# Designing a minibinder for lachrymatory factor synthase

The target is lachrymatory factor synthase from Asteroideae.

Target sequence: MLSITKTASLKFDFTSILFHIYMSQKANKDSKWEGKSSIEVKSVSAEQIWGLLEDFCSFHKWVPGLDSEKCGYVEGAYGEPGLIRLSVFTQQSSSTLANNDTDTKWCNEKLLSMDRTQRTLSYKITENNLGFRSYVGNMKVMDIDGGCKIEWWFVADPVEGIMRLEDLRGFLESNVKALAEGMRNLVIQPAH

Starting binder: GLEEEITRLQGQILSLLIQLNANNNNRTMDPRAKRAERERLESQIDALFPRLRAVEAEWAAQQ

A model of the two together, with the target as the first chain:
Amino acid sequence: MLSITKTASLKFDFTSILFHIYMSQKANKDSKWEGKSSIEVKSVSAEQIWGLLEDFCSFHKWVPGLDSEKCGYVEGAYGEPGLIRLSVFTQQSSSTLANNDTDTKWCNEKLLSMDRTQRTLSYKITENNLGFRSYVGNMKVMDIDGGCKIEWWFVADPVEGIMRLEDLRGFLESNVKALAEGMRNLVIQPAH
Amino acid sequence: GLEEEITRLQGQILSLLIQLNANNNNRTMDPRAKRAERERLESQIDALFPRLRAVEAEWAAQQ
């Protein structure tokens, strides 16, 4: 009866380690929250919409779920990684996102990157009372026939006990529609 | 030989696992593209493990 050599045993142990890592990675993929919403915007170009979006700390102007009186610049340089904005949610959005919690919800959002050529930006939530330990948001604008398309998506760790994933996805969907309408209206009929 | 083939297949799997981990931790990639990349990597890993186990069995039989 032949025994396995020490070298063969070590190689088989390594294969077992690789297989364990693989199974662990497959199991872990289902632990994250994700959501994506998009909207097509007629009669305006991606560059016109991007010009409004790249003003990171004015985002609240376009998002009715945010309190226009309380949001704004916190610190950092325009258009550069590290720029921070404060987002304060309306009472309606706070209640919707946080199981009708009466507390006003807020978050600081830090710009991670802004690519003016690809018309995309990424940001993360830092300090917040929404329960996020990790949240990265992303926006992209691209030209399409007859207008442009705005995409907004997130990847986050689950927020146990405070929020439902479907309410977060719903917030994104409602607010991308409203944002697109407001920006289009400005571009085609600027306010005095 | 067979020992060298085992080492080569293990190296390929390790490289793909590193890429899979990087893809799984990506929070800025479009979710649809991220899913497609994950499926591509997993398909390759799924094909390599049976090949690796077959070569290991053959090598063990020669010892």

Every structure and binding outcome here is a computed prediction, not a measurement.

## The helical face and the binder's loop

The binder's Phe49 rests against target Leu18, Phe19 and Tyr22. Might mutating phenylalanine 49 to glutamate weaken binding?

Yes, far poorer binding is expected, and the starting design remains the current lead. The variant cannot be placed reliably, plausibly because a charge suits this hydrophobic patch badly.

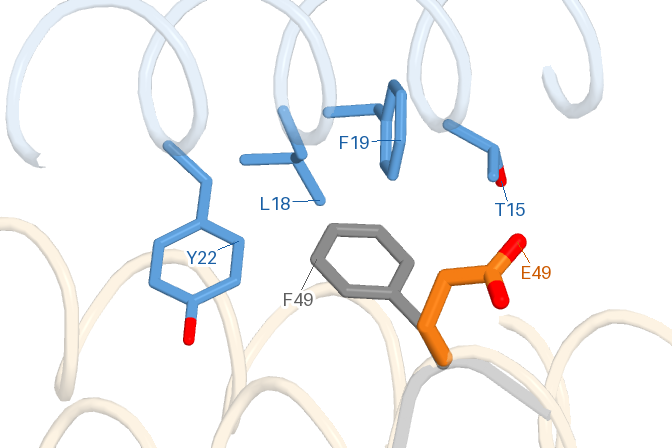
Phenylalanine 49 (gray) to glutamate (orange), overlaid on the earlier pose, with target Leu18, Phe19 and Tyr22 in blue. Only one of the repeated predictions is pictured each time, with dashes for its possible hydrogen bonds; a bond that most other predictions lack is treated as absent in the text.

In the binder's loop, Arg27 touches target Lys32, Val136 and Val155, hydrogen-bonds to Ser134 and Asn138, and pairs with Asp157. On the binder's second helix, Arg53 grazes target Phe19. What is the likely effect of arginine 27 to glutamate with arginine 53 to phenylalanine?

Likely a gain in binding, and this design becomes the current lead. Glu27 gives up the Asp157 salt bridge but ends the like-charge pairing with Lys32, while Phe53 covers target Thr15 and Phe19. Either change could be responsible.

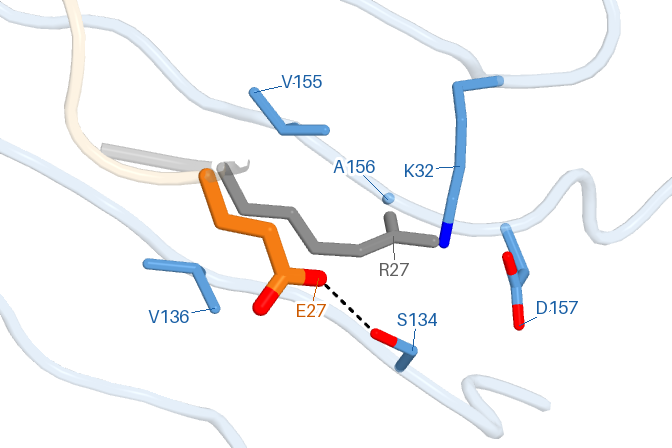
Arginine 27 to glutamate, with target Lys32, Ser134 and Asp157.

Binder Thr7 hydrogen-bonds to target Lys11, and binder Thr28 makes a backbone hydrogen bond to target Trp153. Are threonine 7 to serine and threonine 28 to glutamate tolerated together?

No, predicted affinity is lost, and neither is kept. Ser7 retains its bond, but Glu28 leaves Trp153 for target Ser122, and neighbouring binder residues lose contacts with target Ser134 and Lys36. That suggests a disturbed loop.

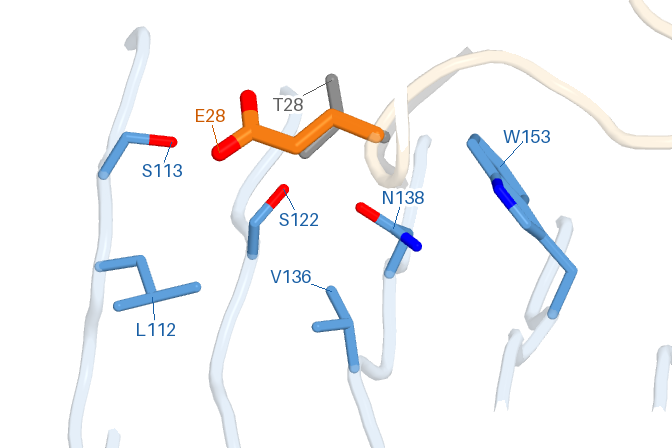
Threonine 28 to glutamate, with target Ser122 and Trp153.

## Around target Tyr22, Lys11 and Lys36

Binder Leu20 touches target Tyr22 and Gln25, while binder Asp46 lies against Tyr22 and hydrogen-bonds to it. Does leucine 20 to valine with aspartate 46 to threonine improve or worsen binding?

Neither; the prediction looks neutral, and the current lead stands. Both positions stop packing against Tyr22, though Thr46 keeps the hydrogen bond. A new bond from binder Arg38 to the Gln25 backbone may compensate.

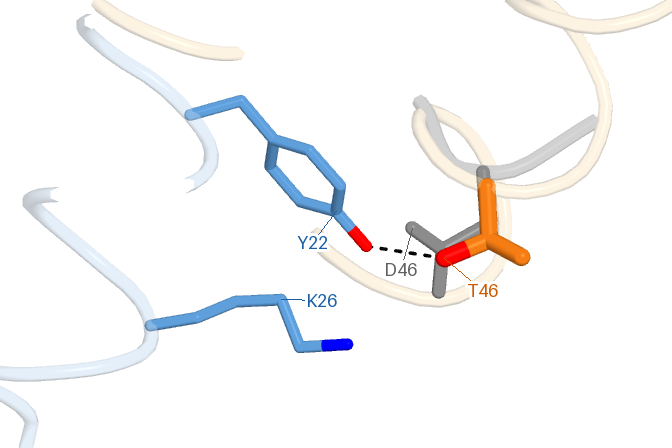
Aspartate 46 to threonine, with target Tyr22 and Lys26.

Thr7, on the binder's first helix, hydrogen-bonds to target Lys11. What happens with threonine 7 to aspartate?

Predicted binding stays level, so threonine stays. Binder Asp7 and Glu3 both form salt bridges with Lys11, but these may add little where water competes for the charges.

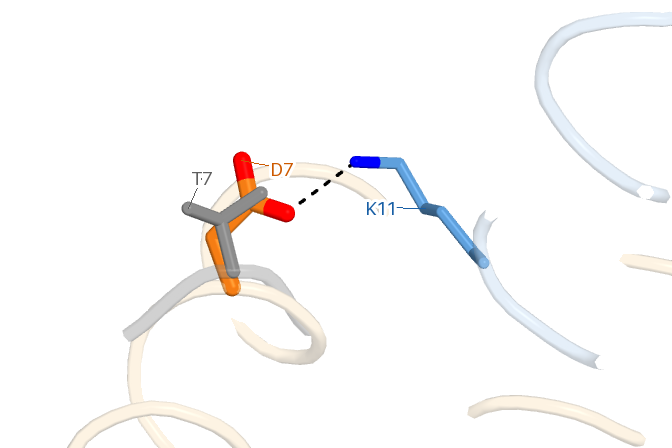
Threonine 7 to aspartate, with target Lys11.

Binder Ile6 brushes target Lys11, and Pro31, opening the binder's second helix, sits against target Lys36 and Trp153. Might isoleucine 6 to aspartate with proline 31 to isoleucine weaken binding?

Yes, poorer binding is expected, and both are dropped. Asp6 makes only faint contact, while Ile31 additionally reaches target Glu34 and Gly35. The contacts offer no clear explanation, though losing proline's rigidity may matter.

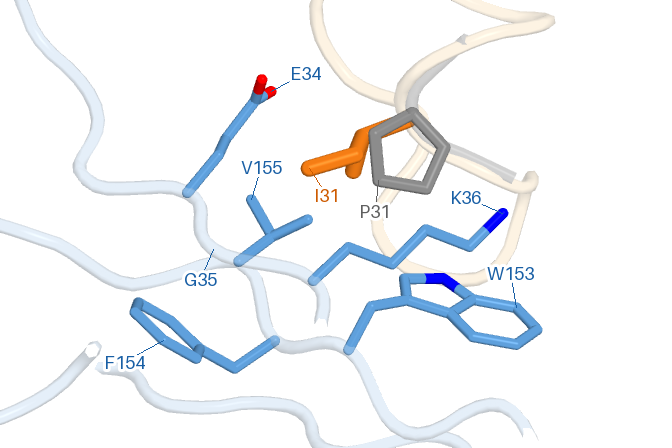
Proline 31 to isoleucine, with target Glu34, Gly35, Lys36 and Trp153.

Binder Gln10 hydrogen-bonds to target Lys11 and Thr15 and touches Phe14 and Leu18. Binder Leu17 lies against target Leu18, Ile21 and Tyr22. What is the likely effect of glutamine 10 to leucine with leucine 17 to serine?

No real change is predicted, and neither is kept. Ser17 merely skims target Gln25, and the first helix loses packing against Leu18. Leu10's contacts with Lys11, Phe14 and Thr15 may offset this, as may a new salt bridge from binder Asp46 to target Lys26.

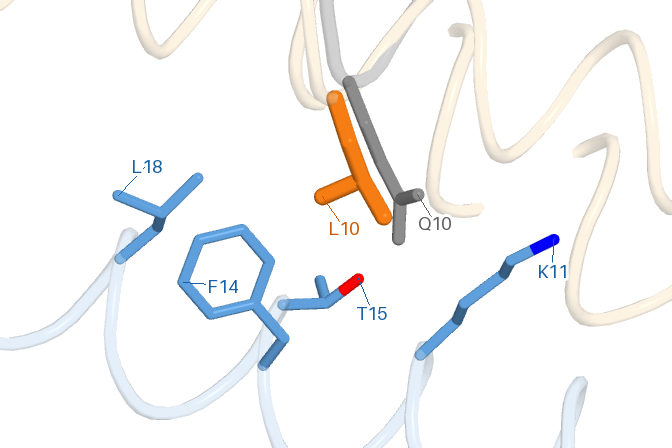
Glutamine 10 to leucine, with target Lys11, Phe14, Thr15 and Leu18.

Binder Lys34 pairs with target Glu34, while binder Phe49 covers target Leu18, Phe19 and Tyr22. Are lysine 34 to phenylalanine and phenylalanine 49 to tryptophan tolerated together?

No, predicted affinity falls sharply, and both are discarded. Phe34 finds no lasting partner, although binder Arg35 takes over the salt bridge. Trp49 touches the same patch as before, so its bulk may be a problem, but the two effects cannot be separated.

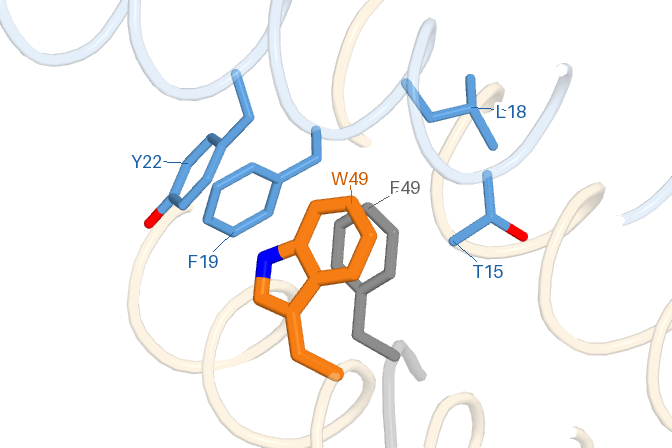
Phenylalanine 49 to tryptophan, with target Leu18, Phe19 and Tyr22.

Binder Glu3 leans on target Lys11. Does glutamate 3 to glutamine improve or worsen binding?

Neither, in the prediction, so the current lead stands. Gln3 only grazes target Thr7 and Lys11, suggesting that the charge at this end contributes little.

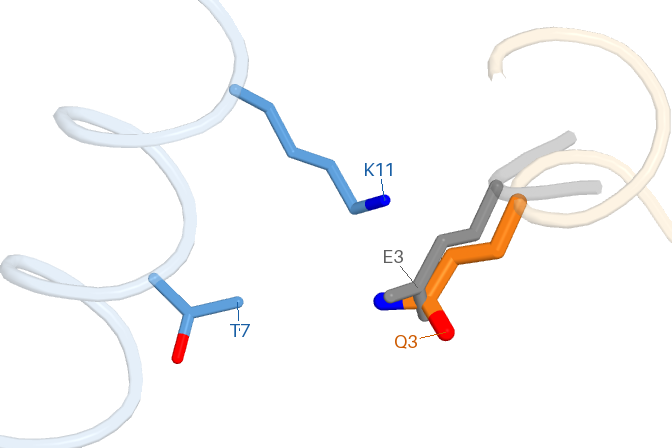
Glutamate 3 to glutamine, with target Thr7 and Lys11.

## The strands around target Trp153

Binder Asp30 forms a salt bridge with target Lys36, near Glu151. Binder Glu56 touches target Phe12 and hydrogen-bonds to Thr15. What happens with aspartate 30 to tryptophan and glutamate 56 to valine?

Predicted binding deteriorates greatly, and neither is kept. Trp30 spreads over target Lys36, Glu151 and Trp153, while Val56 retains only Phe12. The added packing apparently cannot replace the lost polar interactions.

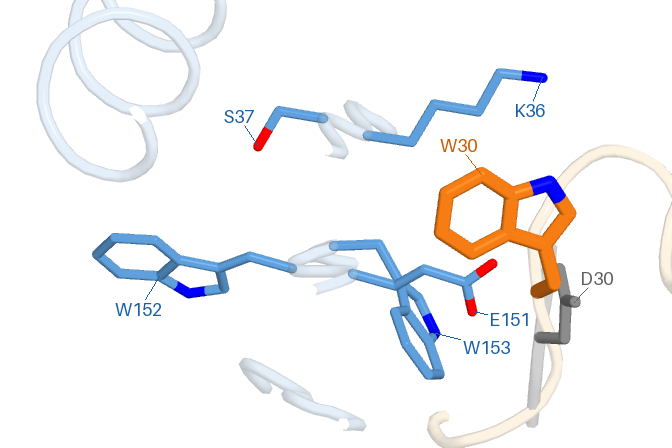
Aspartate 30 to tryptophan, with target Lys36, Glu151 and Trp153.

Binder Thr28 holds target Trp153 through a backbone hydrogen bond. Is threonine 28 to glutamate tolerated alone?

No, modelled affinity is lost, so threonine stays. Glu28 has no stable contact, and binder Glu27 loses its hold on target Ser134, Val136 and Asn138. Threonine probably helps shape the loop so that its backbone and neighbours can engage.

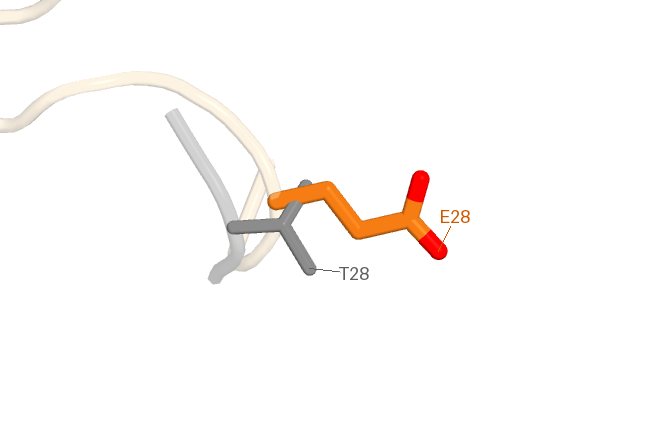
Threonine 28 to glutamate, with the old binder overlaid on the new pose.

Binder Thr28 and Met29 both make backbone hydrogen bonds to target Trp153. Might threonine 28 to tryptophan with methionine 29 to tryptophan weaken binding?

Yes, much poorer binding is expected, and both are dropped. Trp29 keeps its bond, but Trp28 turns to target Ser113 and Ser122. Contacts with target Ser134, Val155 and Glu34 also go, again suggesting a displaced loop.

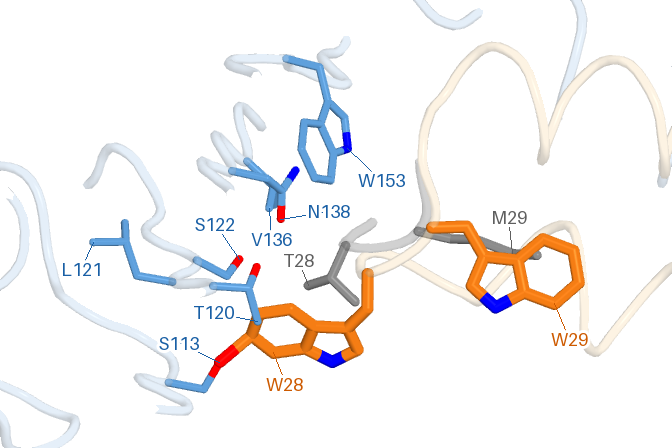
Threonine 28 and methionine 29 to tryptophan, with target Ser113, Ser122 and Trp153.

## Along the binder's second helix

Binder Asn21 brushes target Gln25, and binder Asp46 hydrogen-bonds to target Tyr22. What is the likely effect of asparagine 21 to histidine with aspartate 46 to lysine?

A loss in binding is predicted, so neither is kept. His21 gains a backbone hydrogen bond to Gln25, but Lys46 touches Tyr22 without bonding, and binder Glu42 leaves that ring. The tolerated Thr46 kept its hydrogen bond, hinting that this interaction matters.

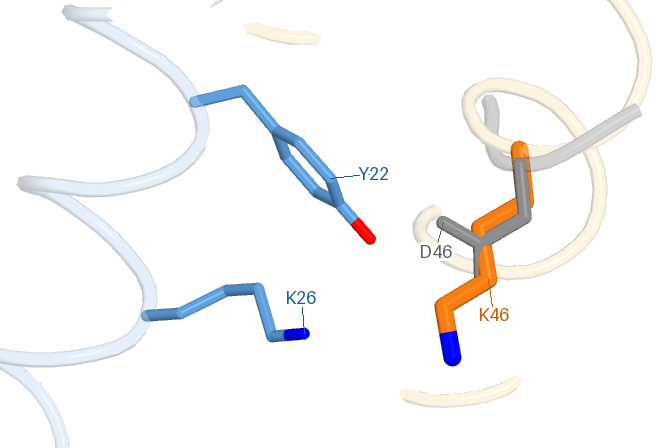
Aspartate 46 to lysine, with target Tyr22 and Lys26.

Binder Trp59 lies across target Thr7, Ala8 and Lys11. Does tryptophan 59 to glutamate improve or worsen binding?

Neither; the computed effect is neutral, and tryptophan stays. Glu59 forms a salt bridge with Lys11, which may balance the lost packing.

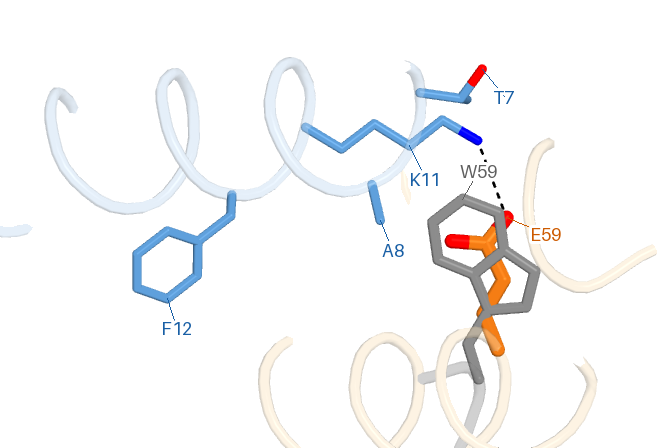
Tryptophan 59 to glutamate, with target Thr7, Ala8 and Lys11.

Binder Asp30 pairs with target Lys36, and binder Phe49 meets target Leu18, Phe19 and Tyr22. What happens with aspartate 30 to isoleucine and phenylalanine 49 to methionine?

Predicted binding deteriorates, and both are discarded. Ile30 touches target Lys36 and Trp153 without a salt bridge, and Met49 misses Leu18. Either loss could explain the result.

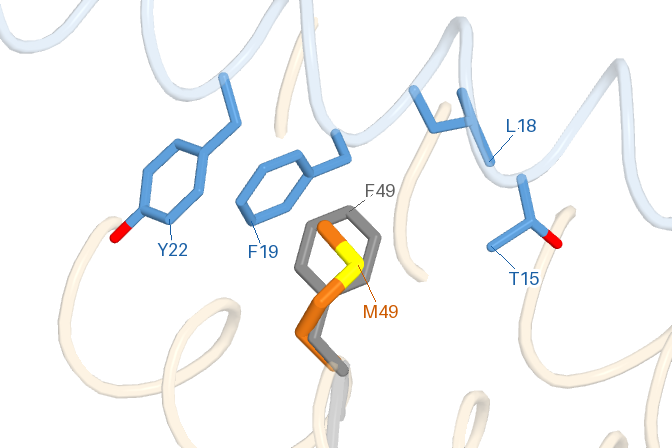
Phenylalanine 49 to methionine, with target Leu18, Phe19 and Tyr22.

Binder Thr7 hydrogen-bonds to target Lys11, while binder Glu56 bonds to target Thr15 and touches Phe12. Might threonine 7 to serine with glutamate 56 to leucine weaken binding?

No; similar binding is expected, and the current lead stands. Ser7 keeps its bond. Leu56 rests on Lys11, Phe12 and Thr15, perhaps replacing a hydrogen bond with packing that the shorter valine could not supply.

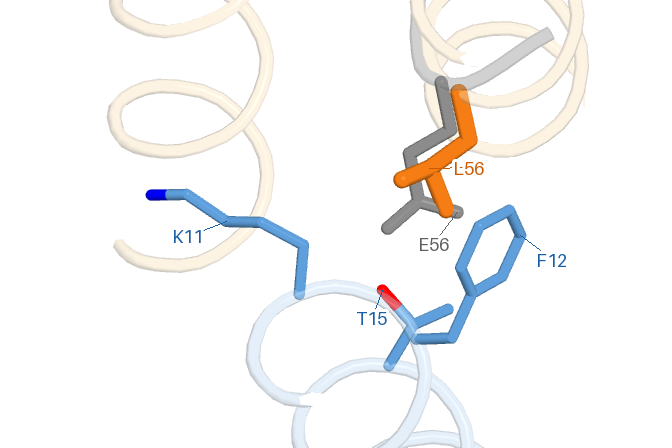
Glutamate 56 to leucine, with target Lys11, Phe12 and Thr15.

## In and beside the binder's loop

Binder Glu27 contacts target Ser134, Val136, Asn138 and Val155, while binder Trp59 covers target Thr7, Ala8 and Lys11. What is the likely effect of glutamate 27 to arginine with tryptophan 59 to phenylalanine?

A loss in binding is predicted, and neither is kept. Arg27 regains target Asp157 but again puts positive charge beside target Lys32. Phe59 touches target Ala8 and Phe12. Since position 59 tolerates even glutamate, Arg27 is the likelier cause, though this is untested alone.

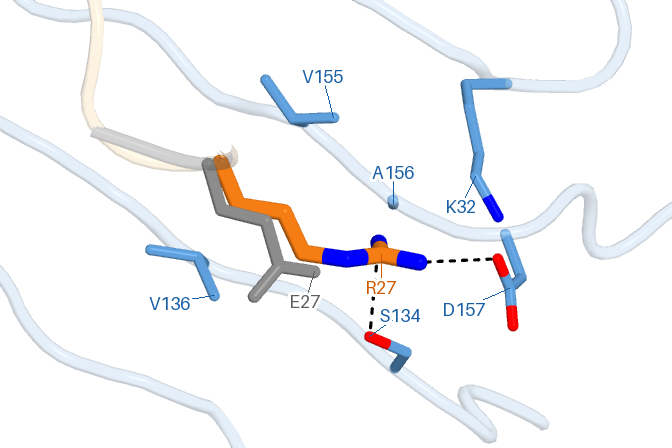
Glutamate 27 to arginine, with target Lys32, Ser134 and Asp157.

Binder Arg32, just past the loop, has no persistent target contact. Is arginine 32 to glutamate tolerated without loss of affinity?

Yes, and predicted affinity even improves, making this the current lead. Glu32 has no persistent partner either, so its contacts do not explain the gain. Negative charge may better suit target lysines in this region, such as Lys36.

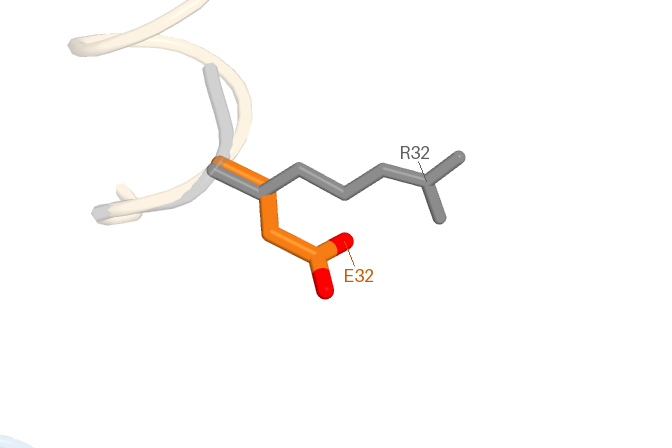
Arginine 32 to glutamate, with no target residue near enough to draw.

## The whole interface

The best design carries arginine 27 to glutamate, arginine 32 to glutamate and arginine 53 to phenylalanine, and is predicted to bind far better than the start. In its model, binder Glu27 forms a salt bridge with target Lys32.

Final binder: GLEEEITRLQGQILSLLIQLNANNNNETMDPEAKRAERERLESQIDALFPRLFAVEAEWAAQQ

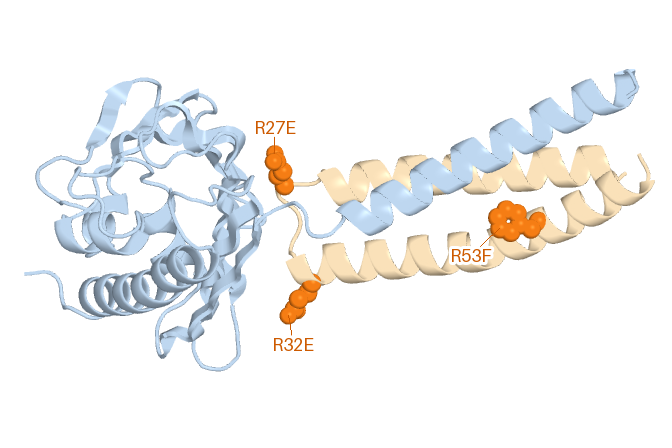
The final complex, with the target pale blue, the binder pale orange and the mutated side chains as orange spheres.

Against the target's helical patch of Thr15, Leu18, Phe19 and Tyr22, the predictions favor phenylalanine at binder position 49, probably another at 53, and a hydrogen-bonding partner for Tyr22 at 46. Near the target's strands, they favor binder Thr28 and Glu32 and, on evidence from paired mutations, Glu27, Asp30 and Pro31. Binder positions 3, 7 and 59 are more forgiving, and 56 accepts glutamate or leucine.

The predictions argue against glutamate at binder positions 28 and 49. Less certainly, they also discourage other replacements for Phe49, bulky hydrophobic substitutions at 28 to 30, and positive charge at 27 or 46.